The target was a DUF2147 domain-containing protein from Sphingomonadales.

Target sequence: MRPSLAGAAAALALSAQATAADPSVAGTWITADRSAVVRIAECGASLCGTVVQVLATGSDVPRNDARNPNAALRARPLVGVRVLSGFSARGNQWSGGTAYDPKSGNSYRATLALAPGGRLKVTGCVLIVCRSQCWTRS

Starting antibody Fv, numbered sequentially along each chain: VH: EVQLVESGGGLVQPGGSLRLSCAASGFTFRNYVMNWVRQAPGKGLEWVSWIISPLDSIYYADSVKGRFTISRDNAKNSLSLQMNSLRDEDTAVYYCAREDANKEKGGMDVWGQGTTVTVSS VL: DIQMTQSPSSVSASVGDRVTITCRASQGISSYLAWYQQKPGKAPKFLIYAASTLYSGVPSRFSGSGSGTDFTLTISSLQPEDFATYYCLQSHSKPLTFGGGTKVEIK

Co-folded model of the target and the binder:
């Protein structure tokens, strides 16, 4: 499995058409509820995901990390918040990581896998109970 | 500083009902899985139920399914257990216990002191 | 349901003794196993999770080992405060199930 560095590697390589299927989970993704764009890229020896755009509409949508368990972090902007961290390749998926949901302030043990149709399956678990959602490449 | 306090135990006749409460303080309640565990006099521990708020998951031991209802109120930092159709074998000390939602293969790290339910004619 | 069988059901020991308690699961539970200590009239105290990880503040004389079906709690040098009943708990499958307990008594 080869991780893609599409955002990070753009300065080093050119190709006529970047149409090849990318088995990597790297790149930009729209969350399942379409509230944000998350950029997934290498961070040291693992993969991380950072909010790069808030898409949510309405005057009641927070622009800060207001639900964070650490009160000192609640004023920080959502753009720039790391919402995925610590993922390592394992077979056909990326596992061992953590997903942080700023809307709830909760964190989950998580895995990432590519799914049919160019989607990203994000699975979050609490204890032995798991739920999945699919993100769409941006 | 982390504290769980159960209440609502008492004497009840078979077929009766009781509602147990557990008041939580000193931690971010909504980030914890909450459990009820009971212990009959002179017996071992028996897991009764859990409630996982973020994933909307509730589960009951077969011995209480259909008779007991677990619920939580994250705004009030409270956990409840409604016990209906009580039987002699439900006589026990009932404990609430928290479990860190984010700890891999974690366990119930903080327990209340328990509240006693006695079901007797 | 996964049944957890603890042995022995009781053990008489002196201060300073090494005490070993075993817990066997009726099917594989990986390392989804915890150990608890309980004294009469008190709530259980958390000792070990993930089969072998010591909970914060638990003395290093306590250790856990095992994976799959066979698990062991060891107290390397028994202290007066360690006379209690010990329970294992599996959290691999619902419902969660405790072992029957092992009472550690003064000889």
């Amino acid at each position: 499995m080869r991780p893609s560095l599409a955002g990070a590697a753009a300065a080093l390589a050119l190709s006529a058409q970047a149409t090849a299927a990318d088995p990597s989970v790297a790149g930009t993704w729209i969350t399942a509820d379409r509230s944000a764009v998350v950029r997934i890229a290498e961070c040291g020896a693992s993969l991380c995901g950072t909010v790069v755009q808030v898409l949510a509409t309405g005057s009641d949508v927070p622009r800060n990390d207001a639900r964070n368990p650490n009160a000192a972090l609640r004023a920080r902007p959502l753009v720039g918040v790391r919402v995925l961290s610590g993922f390592s390749a394992r077979g056909n998926q990326w596992s061992g990581g953590t997903a942080y949901d700023p809307k709830s302030g909760n964190s989950y043990r998580a895995t990432l896998a590519l799914a049919p149709g160019g989607r990203l399956k994000v699975t979050g678990c609490v204890l032995i109970v798991c739920r999945s959602q699919c993100w769409t490449r941006s | 500083e982390v504290q769980l306090v159960e209440s609502g135990g008492g004497l009840v006749q078979p077929g009766g009902s009781l509602r147990l409460s557990c008041a939580a303080s000193g931690f971010t309640f909504r980030n914890y899985v909450m459990n009820w565990v009971r212990q009959a006099p002179g017996k071992g521990l028996e897991w009764v139920s859990w409630i996982i708020s973020p994933l909307d998951s509730i589960y009951y031991a077969d011995s209480v399914k259909g008779r007991f209802t677990i619920s939580r109120d994250n705004a009030k930092n409270s956990l409840s257990l409604q016990m209906n159709s009580l039987r002699d074998e439900d006589t026990a000390v009932y404990y609430c216990a928290r479990e860190d939602a984010n700890k891999e293969k974690g366990g119930m790290d903080v327990w209340g002191q328990g509240t006693t339910v006695t079901v007797s004619s | 349901d996964i049944q957890m069988t603890q042995s022995p059901s009781s053990v008489s020991a002196s201060v300073g003794d090494r005490v070993t308690i075993t817990c066997r699961a009726s099917q594989g539970i990986s390392s989804y196993l915890a150990w608890y200590q309980q004294k009469p009239g008190k709530a259980p105290k958390f000792l070990i999770y993930a089969a072998s990880t010591l909970y914060s503040g638990v003395p290093s004389r306590f250790s856990g080992s095992g994976s799959g079906t066979d698990f062991t709690l060891t107290i390397s040098s028994l202290q007066p405060e360690d006379f209690a009943t010990y329970y294992c708990l599996q959290s691999h499958s619902k419902p969660l199930t405790f072992g029957g307990g092992t009472k550690v008594e003064i000889k």

All structures and binding effects described here were computed, and would need experiments to confirm them.

The first trial made VH A101Y in the starting design, which served as the initial baseline. This CDR-H3 alanine only grazed target V126 and L127. The edit was predicted to be deleterious and was dropped. The variant could not be placed reliably on the target, so the cause was uncertain, though a tyrosine ring may have been too bulky for the space.

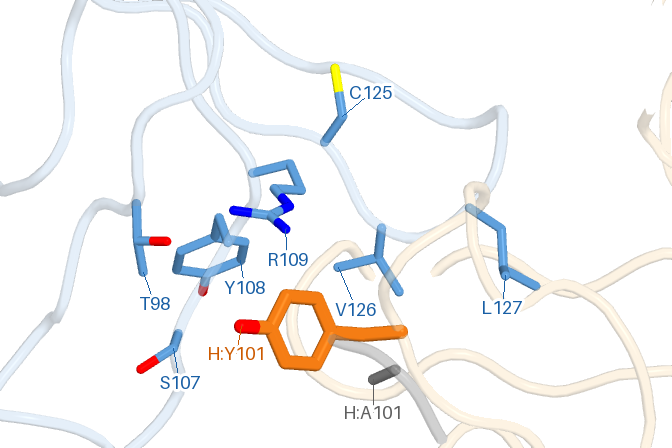
VH A101Y is shown with target T98, S107 to R109 and C125 to L127, with the old side chain gray, the new one orange and target residues blue. Each close-up shows one of several predicted models, with close polar atoms joined by dashes; the text follows the consensus of the predictions, so the two can differ.

Trial 2 combined VH A101E+N102F. Next to the same alanine, VH N102 lightly touched target S107 and Y108. The pair was predicted to be deleterious, leaving the baseline unchanged. No dependable pose emerged. A charge near hydrophobic target V126 and L127 could have been costly, but this trial did not separate the two edits.

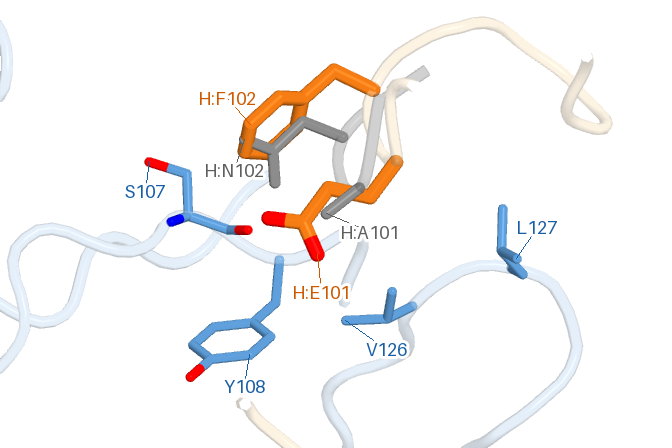
VH A101E+N102F is laid onto the baseline pose beside target S107, Y108, V126 and L127.

Trial 3, VL S93G, removed a CDR-L3 side chain that brushed target I128. Its predicted effect was deleterious, so serine stayed. The variant's binding geometry was unresolved, and so faint a contact explained little. Glycine might have made the loop too flexible.

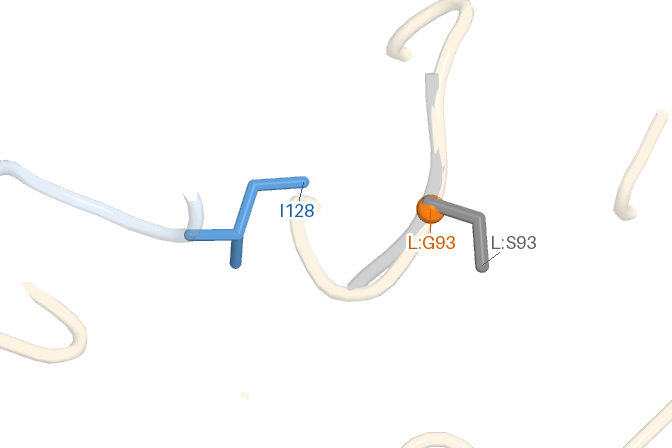
VL S93G is overlaid on the baseline pose near target I128.

Trial 4 changed CDR-H2 with VH P54Y+L55V. The proline had rested against target N106 and Y108, and the leucine against target Y108, V126, V129 and R131. Together the edits were predicted to be neutral and were not adopted. Tyrosine kept the proline's partners and added target V126. Valine gave up target Y108 but hydrogen-bonded through its backbone to target R131, while VH I52 lost its contact with target V129. The gains and losses plausibly cancelled.

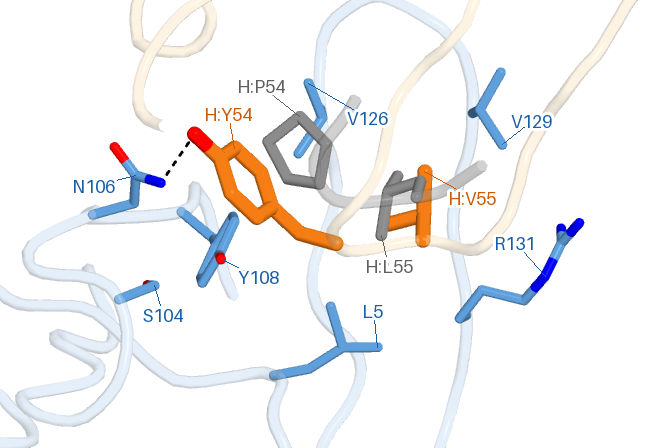
VH P54Y+L55V is shown with target residues including N106, Y108, V126, V129 and R131.

Trial 5 made VH L55A+N102I together with VL S91P. VH L55 had the broad contacts just described, whereas VH N102 merely skimmed target S107 and Y108, as VL S91 did target I128. The combination was predicted to be deleterious and was discarded. It yielded no trustworthy pose. Trimming the leucine probably removed useful hydrophobic surface, although either accompanying edit could have contributed.

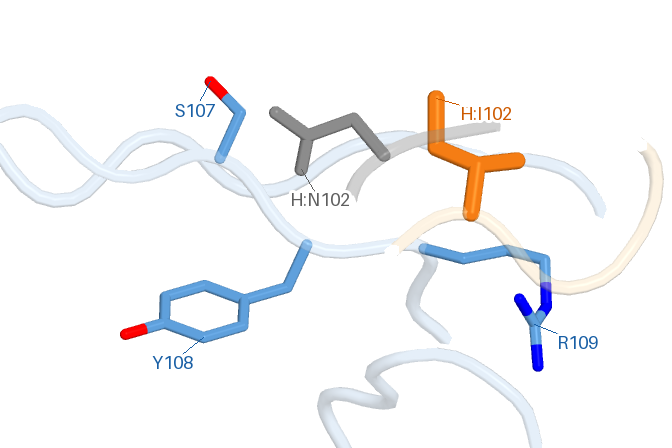
VH N102I is laid onto the baseline pose beside target S107, Y108 and R109.

In trial 6, VL S91L alone replaced the serine at the fringe of target I128. The prediction was deleterious, and the baseline stood. No contacts could be assigned with confidence, but leucine may have crowded the neighbouring antibody loops.

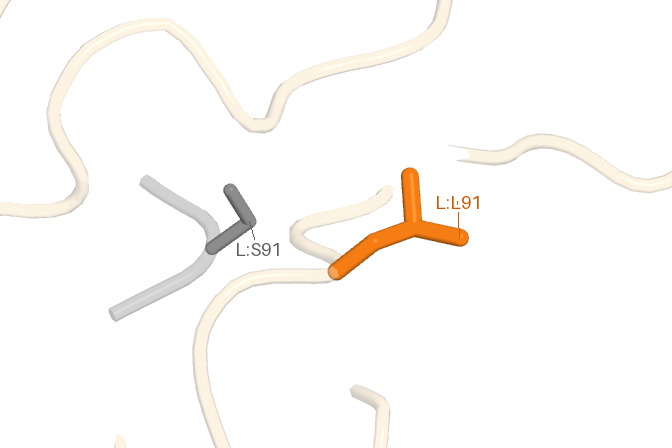
VL S91L is shown with no target residue near enough to draw.

Trial 7 introduced VH S53Q in CDR-H2, where serine had no consistent contact with the target. This edit was predicted to be beneficial and became part of the baseline. Glutamine had no consistent partner either, so its contacts did not explain the gain. An indirect effect on loop shape was one possibility.

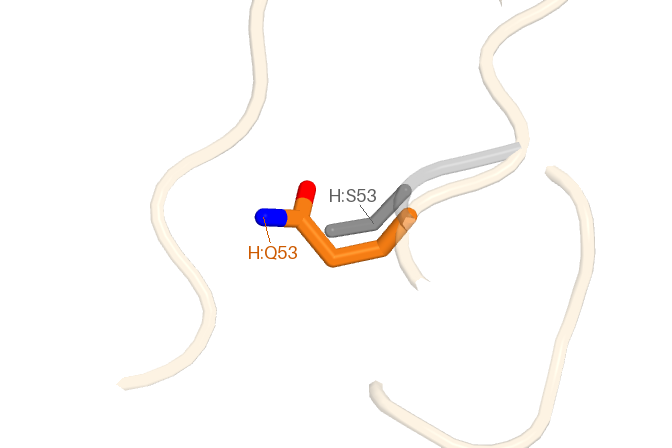
VH S53Q is shown with no target residue in drawing range.

Trial 8 paired VH E99L with VL S91R. The CDR-H3 glutamate had lain against target L127, and the serine had just reached target I128. The pair was predicted to be strongly deleterious and was rejected. The bound arrangement was uncertain. A long, charged arginine beside this hydrophobic target loop was a plausible liability, but the leucine might also have fitted poorly.

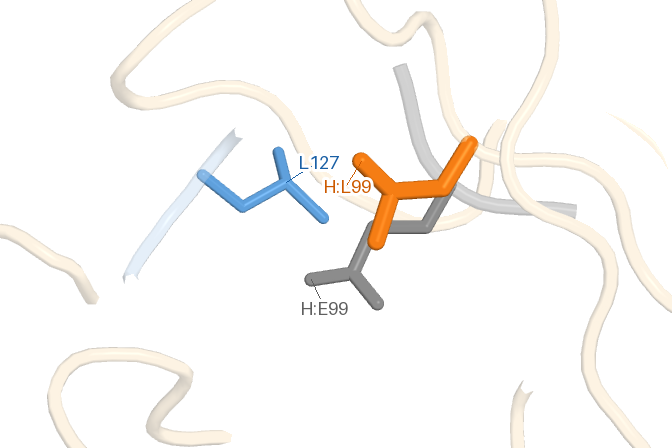
VH E99L is shown beside target L127.

Trial 9, VH W50Y, exchanged a CDR-H2 tryptophan that covered target L127, I128 and V129 in the baseline. Tryptophan was retained, because the edit was predicted to be strongly deleterious. Although no reliable pose was available, tyrosine's single ring probably could not cover this hydrophobic stretch as the larger indole had. Aromatic side chains are not always interchangeable.

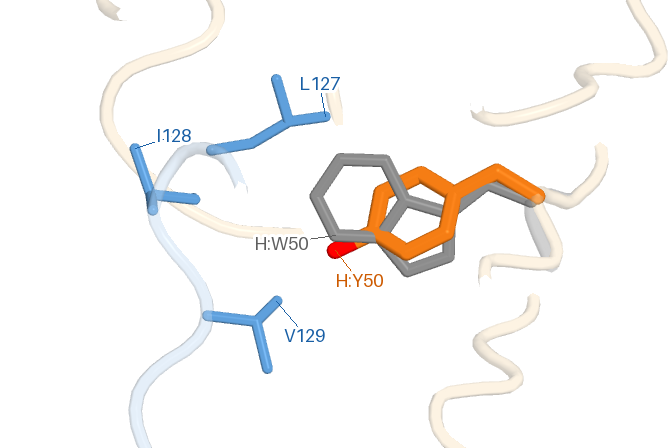
VH W50Y is overlaid on the baseline pose with target L127, I128 and V129.

Trial 10 made VH I52M+P54L+A101V. The isoleucine had pressed against target V126 and V129. The proline had contacted target N106 and Y108, its backbone hydrogen-bonding to the latter, and the alanine had grazed target V126 and L127. A strongly deleterious effect was predicted, and none of the edits was kept. With three changes and no convincing pose, the loss could not be traced to one residue.

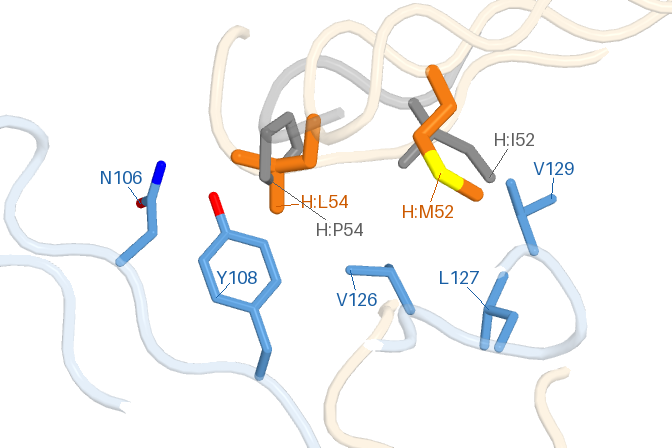
VH I52M+P54L is shown with target N106, Y108, V126, L127 and V129.

Trial 11 isolated VH I52M, at the contact with target V126 and V129. By itself it was predicted to be strongly deleterious, so isoleucine remained. Again the pose was unresolved. A compact, branched side chain may have fitted the two valines better than flexible methionine. This edit could have accounted for the previous result, though that did not show its companions to be harmless.

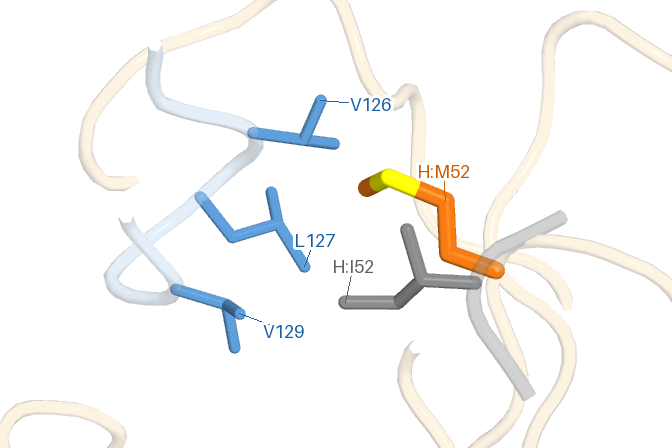
VH I52M is laid onto the baseline pose near target V126, L127 and V129.

Trial 12 joined VH R30L+S57D with VL K94V. VH R30, in CDR-H1, had hydrogen-bonded to target N106. VH S57 had marginal contact with target V129 and R131, and VL K94 with target I128 and V129. The set was predicted to be strongly deleterious and was dropped. It could not be positioned with confidence. Leucine could not replace the arginine's hydrogen bond, which may have mattered, but the individual effects were unknown.

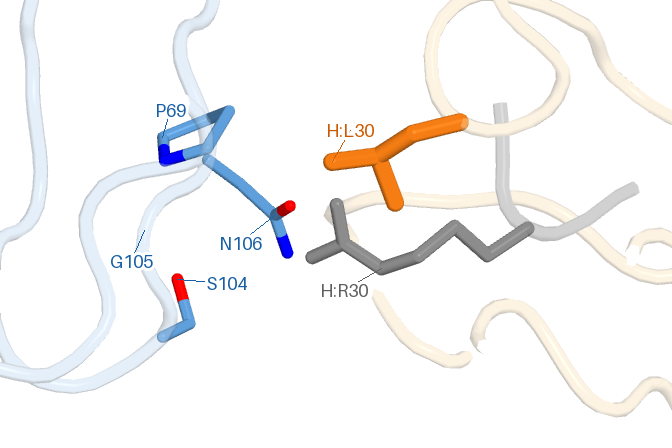
VH R30L is shown with target P69, S104, G105 and N106.

Trial 13, VH Q53S+E104D, restored the original serine where glutamine had no regular partner, and shortened a CDR-H3 glutamate that formed a salt bridge with target R109. The predicted effect was strongly deleterious, and the baseline held. No reliable pose resulted. Undoing the gain from trial 7 probably contributed, and aspartate may have been too short to reach the arginine comfortably.

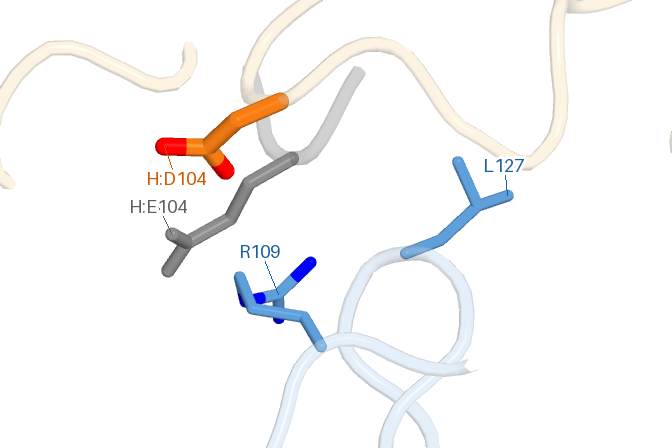
VH E104D is overlaid on the baseline pose with target R109 and L127.

Trial 14 made VH W50Y+A101P, replacing the tryptophan over target L127 to V129 and the alanine at the edge of target V126 and L127. This pair was predicted to be strongly deleterious and was set aside. Its contacts were uncertain. VH W50Y had already been costly alone, and proline evidently did not compensate.

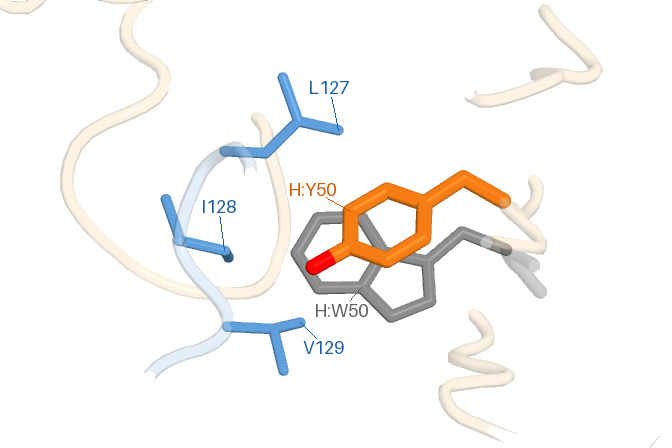
VH W50Y is shown beside target L127, I128 and V129.

Trial 15 combined VH S57D+N102F. The CDR-H2 serine had brushed target V129 and R131, while the asparagine had no persistent contact in this baseline. The pair was predicted to be beneficial, and both edits were carried forward. Aspartate lay against target V129 and formed a salt bridge with target R131, and phenylalanine settled on target S107 and Y108. The new charge pairing and aromatic packing apparently outweighed the loss of the salt bridge between VH E104 and target R109. Both edits had appeared in deleterious combinations, a reminder that a group's result need not apply to each member.

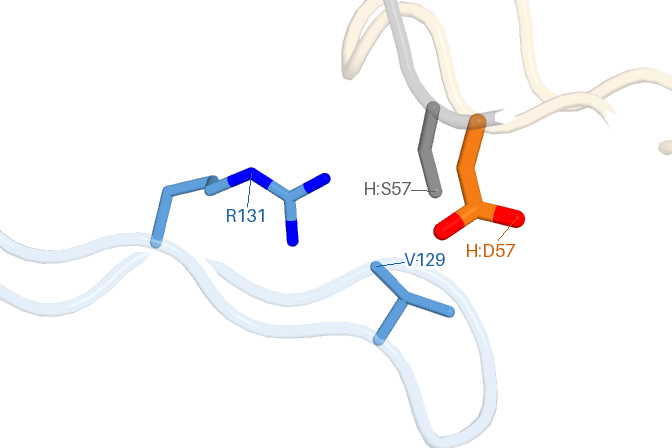
VH S57D is shown with target V129 and R131.

Trial 16 made VH R30M+P54Q+E99V. The arginine had hydrogen-bonded to target N106 and the backbone of target S104. The proline had rested on target N106 and Y108, and the glutamate on target L127. Predicted to be beneficial, the three edits entered the baseline. Methionine packed against target P69 and G105. Glutamine kept the proline's partners, added target V126 and hydrogen-bonded through its backbone to target Y108. Valine stayed on target L127, perhaps suiting that nonpolar neighbour better than a charge did. VH Q53 also gained a hydrogen bond to target N106. Broader packing was a likely contributor, but no single edit could be credited.

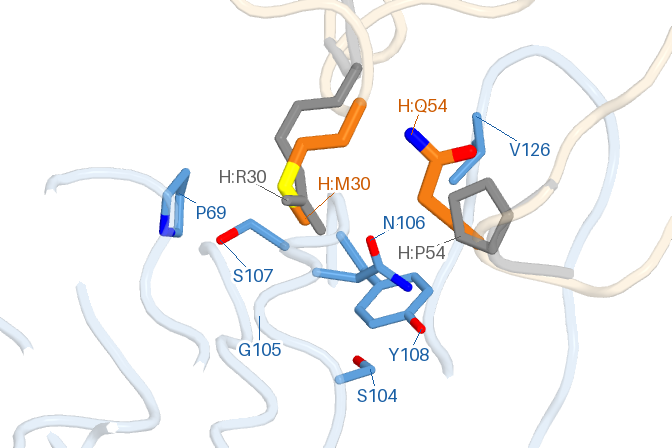
VH R30M+P54Q is shown with target P69, S104 to Y108 and V126.

The best design overall carried VH R30M+S53Q+P54Q+S57D+E99V+N102F, with VL unchanged. It was predicted to be far better than the start, and its confidently modelled interface again included the salt bridge from VH E104 to target R109.

Final design: VH: EVQLVESGGGLVQPGGSLRLSCAASGFTFMNYVMNWVRQAPGKGLEWVSWIIQQLDDIYYADSVKGRFTISRDNAKNSLSLQMNSLRDEDTAVYYCARVDAFKEKGGMDVWGQGTTVTVSS VL: DIQMTQSPSSVSASVGDRVTITCRASQGISSYLAWYQQKPGKAPKFLIYAASTLYSGVPSRFSGSGSGTDFTLTISSLQPEDFATYYCLQSHSKPLTFGGGTKVEIK

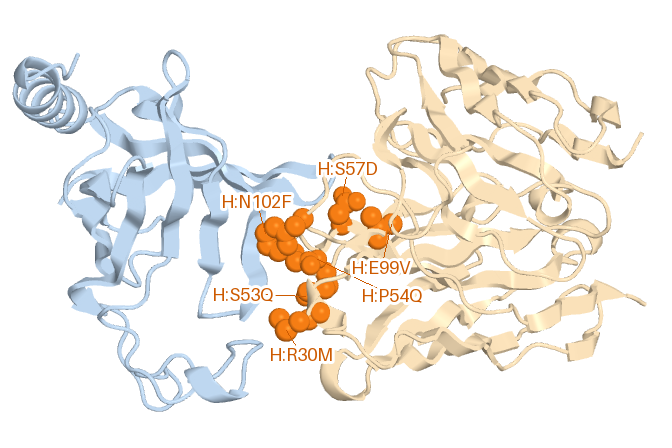
The final complex is shown with the target pale blue, the binder pale orange and side chains that differ from the start as orange spheres.

Taken together, the predictions favored closely fitted hydrophobic cover for target V126 to V129. The clearest preferences were tryptophan at VH 50 and branched isoleucine at VH 52, with VH V33, L55 and V99 and VL Y32 completing the cover. Around it, the favored design placed acidic VH D57 and E104 opposite target R131 and R109, aromatic VH F102 on target S107 and Y108, and nonpolar VH M30 on target P69 and G105. Glutamines at VH 53 and 54 engaged target N106 and Y108. Most of these surrounding choices were tested only in combination.

The predictions argued against tyrosine at VH 50 or 101, methionine at VH 52, leucine at VL 91 and glycine at VL 93. More broadly, they favored keeping alanine at VH 101 and serine at VL 91 and 93: these small residues hardly met the target, yet every variant that replaced one was predicted to be deleterious.